# A nanobody against an Oscillospiraceae N-acetyltransferase

This site on an N-acetyltransferase from Oscillospiraceae posed a mixed chemical problem. A strand offered backbone hydrogen bonds, while the neighboring helix presented nonpolar side chains interspersed with charged ones. A binder had to accommodate both. All structures and effects on binding described here were computed, and none has been tested experimentally.

Target sequence: MSLLAYSDGRVVGRIDSAVIASRFDGSKKAYLDWICVLKSYRHKGVAQKLMGALRRALKEEGIDTLVGLTASNGEAQSFYKSVPNSIMRDTGIWIDIS

Starting nanobody: QVQLVESGGGLVQAGGSLRLSCAASGSIDNIYYMGWYRQAPGKQRELVAVIDRRGKTLYADSVEGRSTISSDNAKNTVYLQLSSLKPEDTAVYYCNAAINLGTDIEILRLYWGQGTQVTVSS

Structure prediction before any mutation:
């Protein structure tokens, strides 16, 4: 599921998620892929509105879980803490397949 | 929910023509634009053409003069006419639709079709 934020006739931000269905029970989760906002539009609530719109769209499709890997920097951590019902519960790993 | 179904892909000789079709169904009342992107092996997906509800069009430079995007609003279908095809036009062509969700900032939800293969032989 991909959402774009438009302002002044141009894209100023985007959020992307992948919906994956369990092979065994059919349950669906969304995995956050990307969220970004143009520098000149940062700190104006664009990322919060994109996340809010994504959460509403996922809820309308019966998807109750959004999972993401968060950047470790303070700005990213502050953003995710601001998302209603967010928790940090597991550690992610990166495996280079070379 | 919006479903996009592409058709019209296939094998064509260089210099030939194809017409791609994309039918939209589902919750389509708020379509902001529809369009076509393509992805060749090992390359990023790139814009080909878009058309908005008023019929305004935008084309990528690589296909300008060799492509025409049009719409049939009664059938909720967009068409991409490709002519003077070259081997470098070989790609999977994806239909795309953007649906306006209506917020303080305009939020568009993107939908993609499954893709249709276009292969241009020399």
């Amino acid at each position: 599921m991909s959402l774009l934020a438009y302002s002044d006739g141009r894209v100023v931000g985007r959020i992307d998620s992948a919906v994956i269905a369990s092979r065994f029970d059919g349950s669906k989760k969304a995995y956050l892929d990307w969220i970004c906002v143009l520098k000149s539009y940062r700190h104006k609530g664009v990322a919060q509105k994109l996340m809010g719109a994504l959460r509403r769209a996922l809820k309308e499709e019966g998807i109750d879980t959004l999972v993401g890997l968060t950047a470790s920097n303070g700005e990213a951590q502050s953003f995710y803490k601001s998302v209603p019902n967010s928790i940090m519960r597991d550690t992610g790993i990166w495996i280079d397949i070379s | 929910q919006v479903q996009l179904v592409e058709s019209g892909g296939g094998l064509v000789q260089a210099g030939g023509s194809l017409r791609l079709s994309c039918a939209a169904s589902g919750s389509i009342d708020n379509i902001y634009y529809m369009g076509w992107y393509r992805q060749a092996p090992g390359k990023q997906r790139e814009l080909v053409a878009v058309i908005d509800r008023r019929g305004k069009t935008l084309y990528a430079d690589s296909v300008e003069g060799r492509s025409t995007i049009s719409s049939d609003n009664a059938k909720n279908t967009v068409y991409l006419q490709l002519s003077s095809l070259k081997p470098e036009d070989t790609a999977v062509y994806y239909c795309n639709a953007a649906i306006n969700l209506g917020t303080d900032i305009e939020i568009l939800r993107l939908y993609w079709g499954q893709g249709t293969q276009v292969t241009v032989s020399s």

Numbering runs sequentially along each chain, without an antibody scheme. Residues belong to the nanobody unless marked as the target's.

Initially, the CDR3 loop lay along the target strand, with E106, L108 and L110 pairing backbone to backbone with target Y6, L4 and S2. I105 and I107 made nonpolar contacts, and D104 and R109 formed salt bridges with target K49 and E61. Each variant was made from, and compared with, the best design so far, called the parent sequence.

1. Computationally, the binder carrying Y33Q in CDR1 with I105L and L110E in CDR3 bound less well than the parent sequence. Y33 had grazed target L4, I105 had rested on target V46 and K49, and L110 had paired with the strand. The variant had no reliable pose, so the responsible change remained unclear.

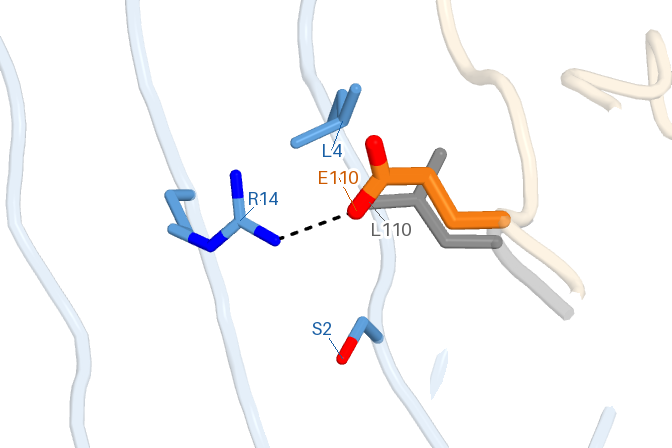
L110E beside target S2, L4 and R14, with the old side chain in gray, the new in orange and target residues in blue. Only one of the repeated predictions is pictured each time, with dashes for its possible hydrogen bonds; the description keeps to bonds found in a majority of the models.

2. With L101Y in CDR3, the binder was predicted to bind more readily. Leucine had only brushed target L3. Tyrosine packed against target L3, A53, R56, A57 and E60, hydrogen-bonding to E60 and, through its backbone, to R56. A broad ring with a polar tip apparently suited this mixed surface, outweighing the loss of L110's bond to target S2. This became the parent sequence.

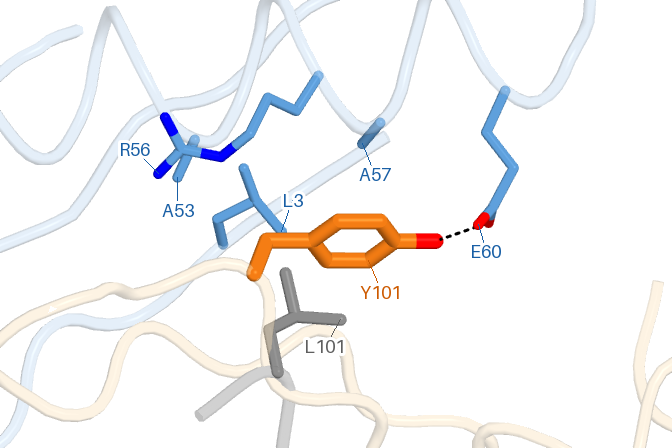
L101Y with target L3, A53, R56, A57 and E60.

3. In the variant with G102Q and L108V, both in CDR3, predicted recognition of the target was intact. Glutamine, like glycine, hardly reached target R56. Valine preserved the backbone bond to target L4 and packed on target L4 and Y6, suggesting that a smaller nonpolar residue could serve here. Neither change was kept.

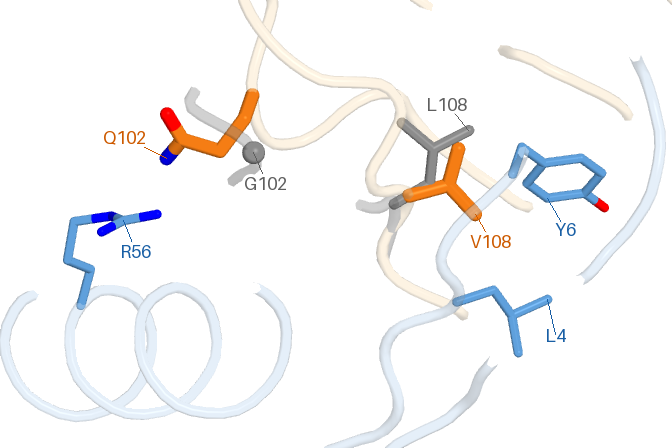
L108V and G102Q with target L4, Y6 and R56.

4. The I105L change hurt predicted binding and was dropped. Isoleucine had lain against target K49, and leucine touched both K49 and target V46. The added contact did not explain the decline.

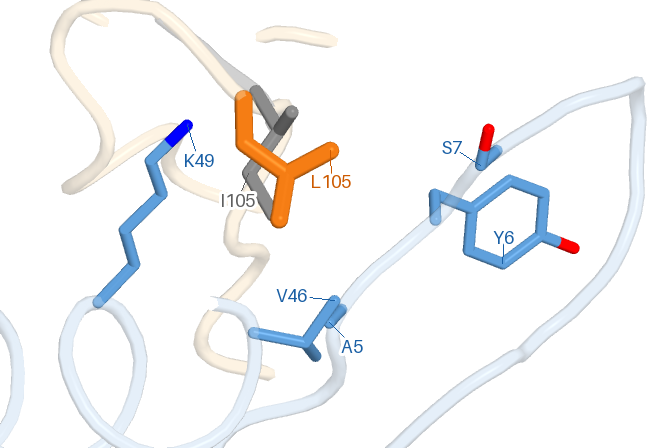
I105L near target A5, Y6, V46 and K49.

5. Computationally, the binder carrying Y101N and I107H in CDR3 bound far less well, and it was discarded. No dependable pose emerged. I107 had nestled between strand and helix, against target L3, A5, K49, L50 and A53. Putting polar histidine there and removing the ring at 101 could each have been costly.

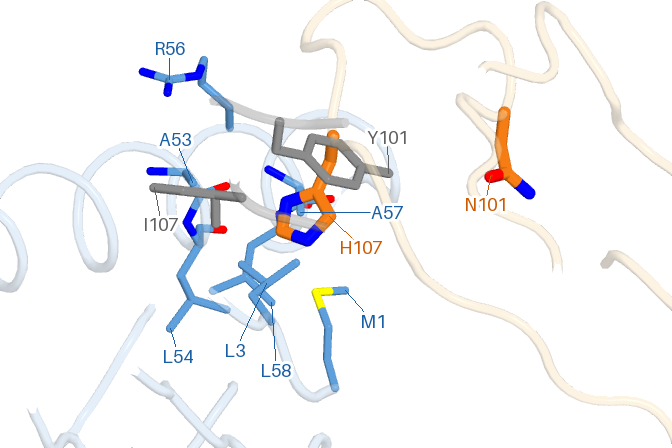
I107H and Y101N laid onto the parent pose, near target L3, A53, R56 and A57.

6. With T103F, I107L and R109H, all in CDR3, the binder was expected to bind much less readily. T103 had only skimmed target R56, but I107 had filled the groove between strand and helix, and R109 had touched target M1 and L3 while pairing with E61. Without a trustworthy pose, the effects could not be separated. The parent sequence stood.

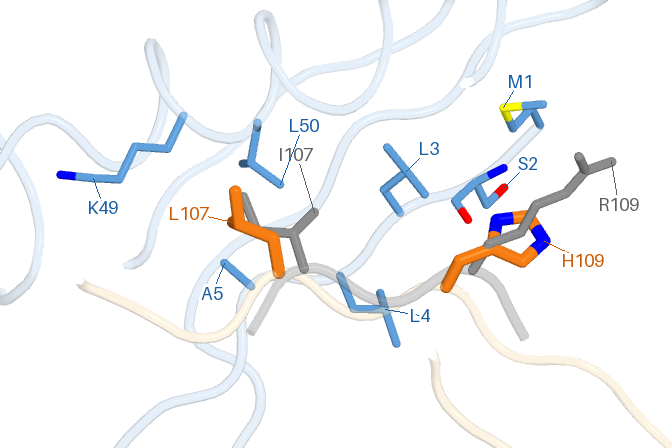
I107L and R109H with target M1, L3, A5, K49 and L50.

7. In the I107Y variant, modeled recognition was far poorer, and the change was rejected. The binder had no convincing placement. The largely nonpolar groove that held isoleucine probably could not accommodate tyrosine's bulk or its hydroxyl.

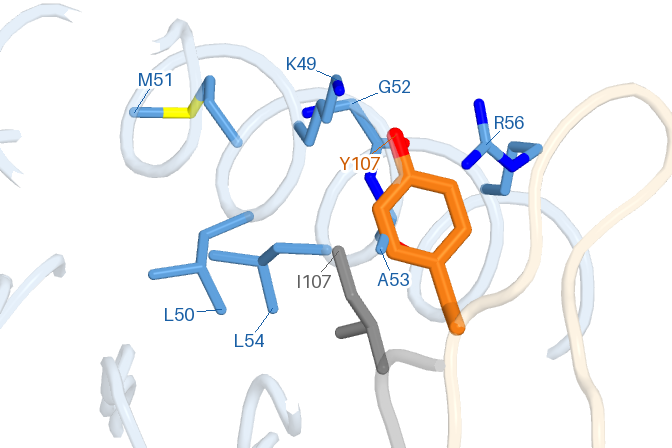
I107Y laid onto the parent pose, near target K49, L50 and A53.

8. Together, the CDR3 changes Y101F, D104E and L108Q severely hurt predicted binding and were set aside. They removed the hydroxyl available to target E60, lengthened the acid paired with target K49, and made the residue on target Y6 polar. The pose was too uncertain to show which mattered.

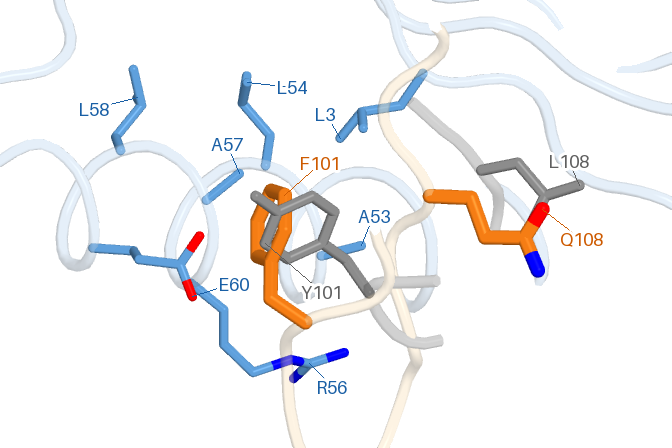
Y101F and L108Q laid onto the parent pose, near target L3, A53, R56, A57 and E60.

9. Computationally, the binder carrying E106L and L110Q bound better and became the parent sequence. Leucine at 106 retained the backbone bond to target Y6 and added packing against that residue, plausibly a better match for an aromatic ring than glutamate. Position 110 went from faint contacts to no steady ones, while S27 in CDR1 reached target E60. Neither change was tested alone.

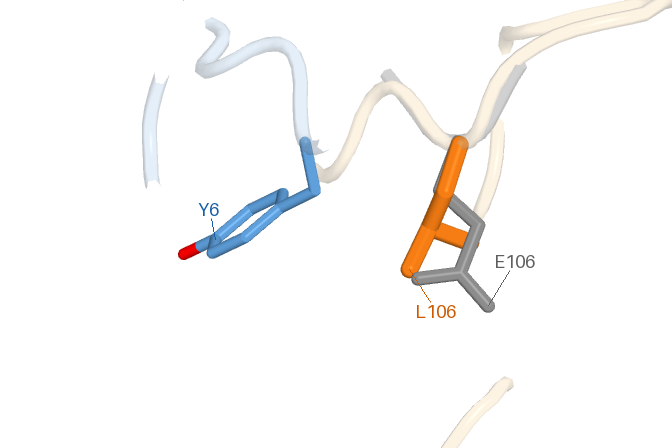
E106L beside target Y6.

10. With Y101L and I105L, the binder was predicted to bind far less readily, and neither was retained. L105 spread over target A5, V46 and K49, but L101 touched only target L3, giving up tyrosine's helix contacts. That loss probably contributed, although I105L had also been unfavorable alone.

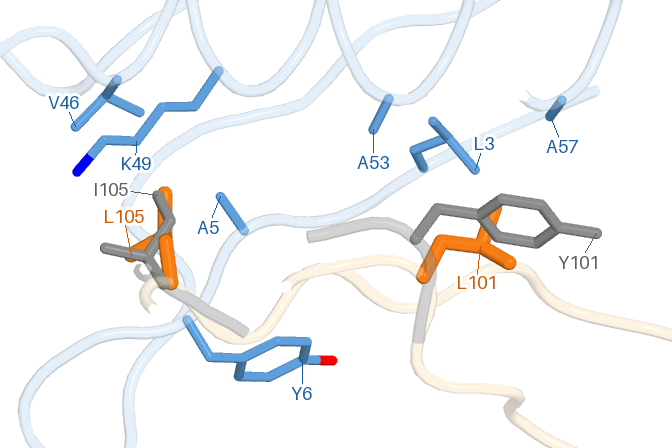
Y101L and I105L with target L3, A5, V46, K49, A53 and A57.

11. In the variant with Y33N, A98G and I105L, predicted recognition was better, and all three were carried forward. Neither position 33 nor position 98, at the base of CDR3, contacted the target steadily before or after. L105 again added target V46, R109 packed on target L3, and Q110 gained a backbone bond to target S2 and packing on L4. Since I105L alone had hurt an earlier parent, the other changes may have let the loop settle differently, but none was isolated here.

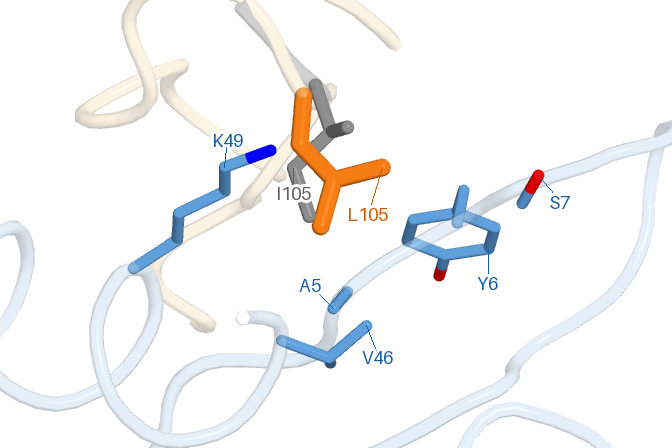
I105L near target A5, Y6, V46 and K49.

12. The R109L change was neutral for predicted binding and was not adopted. Leucine kept arginine's packing on target M1 and L3 but lost the salt bridge to target E61. The charge pair therefore seemed dispensable, perhaps because water competes well for such interactions.

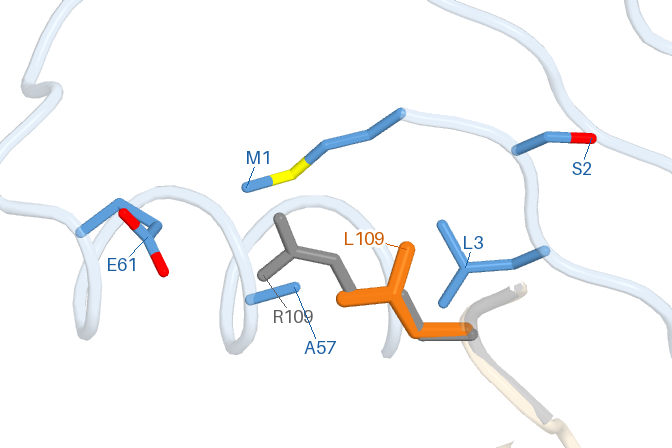
R109L with target M1, L3 and E61.

13. Computationally, the binder carrying Y101Q and L108V bound less well, leaving the parent sequence in place. V108 maintained the bond to target L4 and the packing on target Y6, whereas Q101 retained only target L3. Because L108V had been tolerated earlier, the missing ring was the likelier cause.

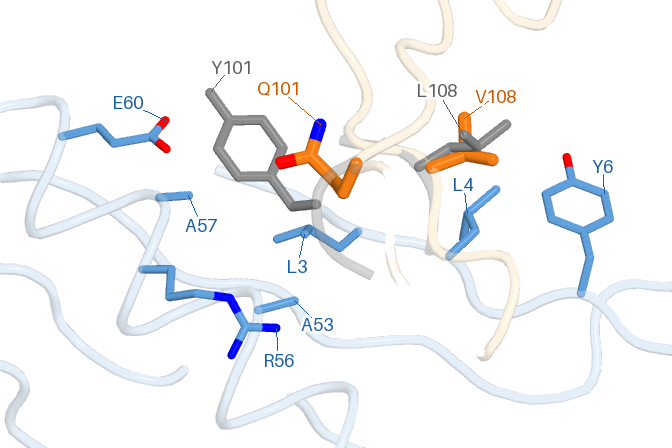
Y101Q and L108V with target L3, L4, Y6, R56 and E60.

14. With Y101T, the binder was expected to bind less readily, so tyrosine stayed. Threonine scarcely touched target L3 and A53, and the hydrogen bonds to target R56 and E60 disappeared. A hydroxyl on so short a side chain apparently could not replace tyrosine's reach and surface.

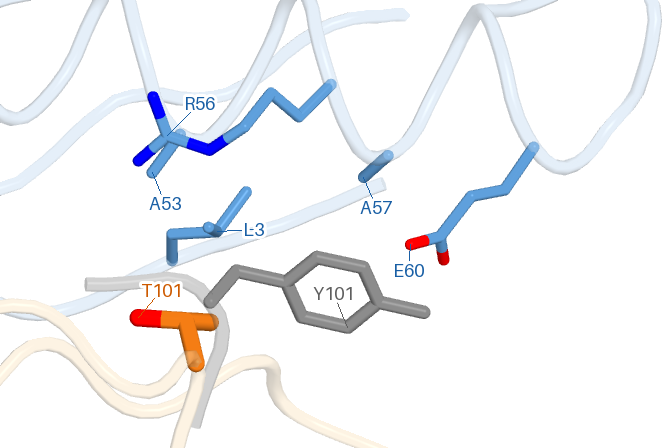
Y101T with target L3, A53, R56, A57 and E60.

15. In the R53K variant, altered in CDR2, modeled recognition was essentially unchanged. Neither basic side chain made lasting contact with the target. Framework residue Q1 gained a hydrogen bond to target E61 without evident benefit, and the change was not kept.

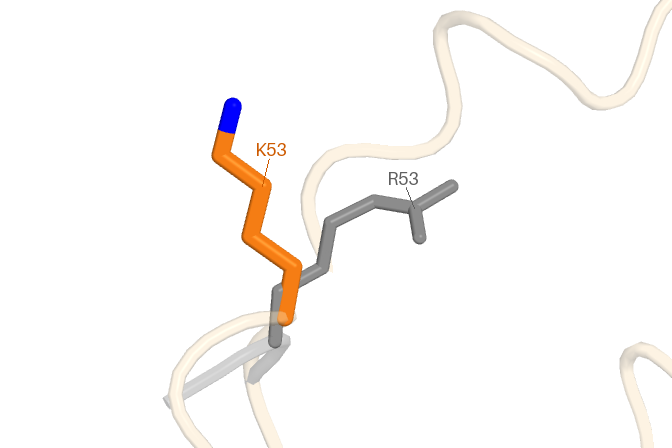
R53K, with no target residue close enough to draw.

16. Combining R54Y and K56R in CDR2 with R109L was neutral for predicted binding. The CDR2 positions stayed out of steady contact, and L109 again packed on target M1 and L3 without the salt bridge. The parent sequence was retained.

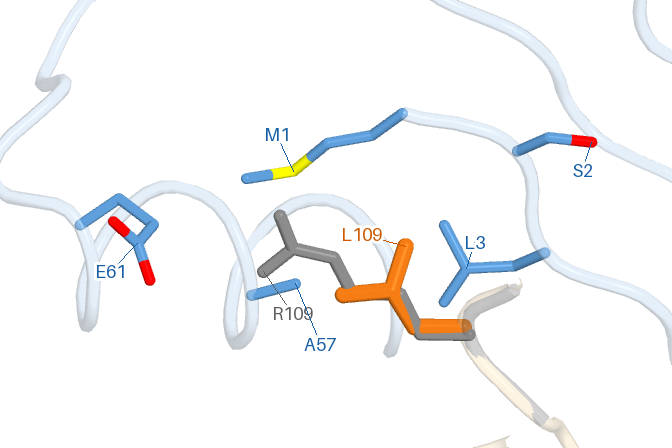
R109L with target M1, L3 and E61.

17. Computationally, the binder carrying R54Y alone bound comparably to the parent sequence, which stood. Neither arginine nor tyrosine engaged the target, so the ring presumably had nothing to pack against.

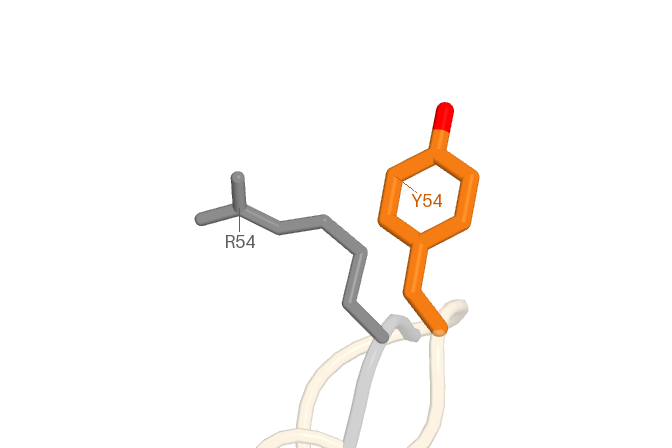
R54Y, with no target residue close enough to draw.

18. With I107F, the binder was predicted to bind much less readily, and isoleucine remained. No credible pose replaced its contacts with target L3, A5, K49, L50 and A53. Phenylalanine lacks tyrosine's hydroxyl yet fared similarly, pointing to size and shape as the constraint.

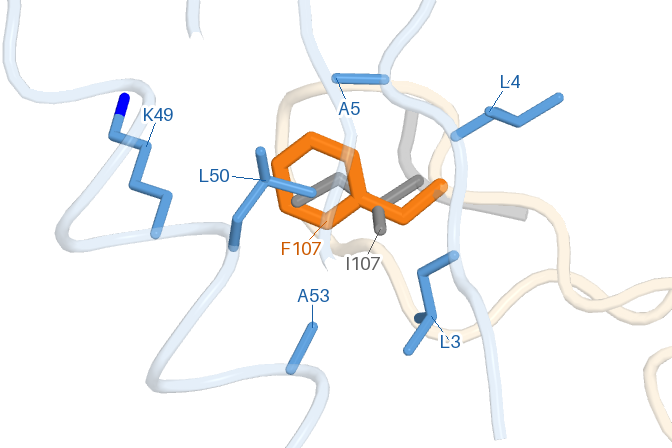
I107F with target L3, A5, K49, L50 and A53.

19. In the Q110V variant, predicted recognition was poorer, and glutamine was kept. Q110 had bonded to the backbone of target S2 and packed on target L4, whereas valine merely grazed both. Branching close to the backbone may have disturbed this end of the strand pairing.

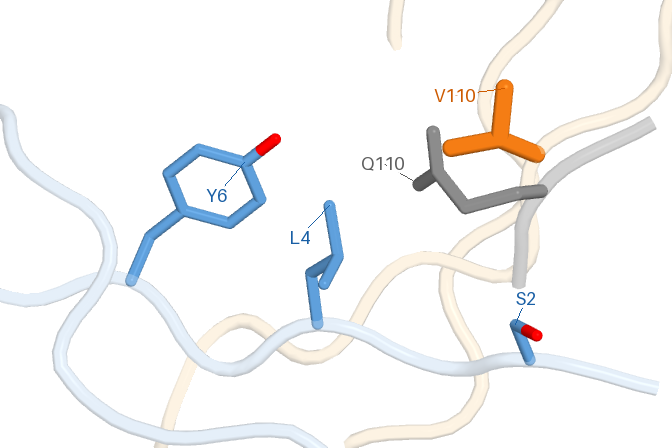
Q110V with target S2, L4 and Y6.

The best design was variant 11, carrying Y33N, A98G, L101Y, I105L, E106L and L110Q. It was predicted to bind far better than the starting nanobody, with moderate confidence in its modeled interface.

Final sequence: QVQLVESGGGLVQAGGSLRLSCAASGSIDNIYNMGWYRQAPGKQRELVAVIDRRGKTLYADSVEGRSTISSDNAKNTVYLQLSSLKPEDTAVYYCNAGINYGTDLLILRQYWGQGTQVTVSS

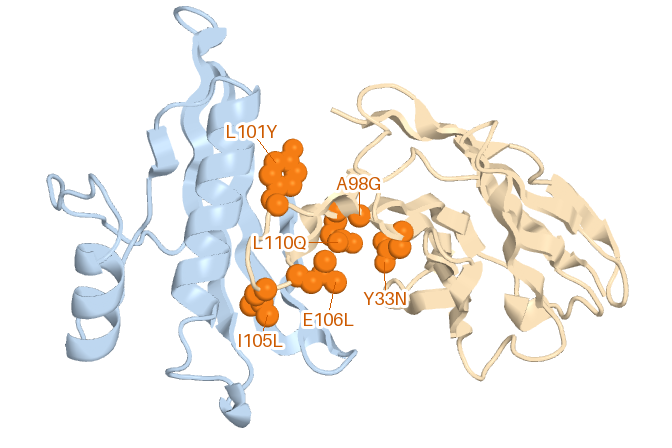
The final complex, with the target in pale blue, the binder in pale orange and side chains that differ from the start as orange spheres.

For this target, the predictions favored a CDR3 that paired its backbone with target Y6, L4 and S2 through positions 106, 108 and 110, while anchoring side chains against the helix. The clearest preferences were tyrosine at 101, spanning target L3 to E60, and isoleucine in the groove at 107. The best design also had leucines at 106 and 108 against target Y6, glutamine at 110, and D104 and L105 on target K49, though the value of L105 depended on context. Position 109 accepted arginine or leucine, and the CDR2 changes made little difference. The predictions argued against aromatic rings at 107, smaller side chains at 101 and valine at 110.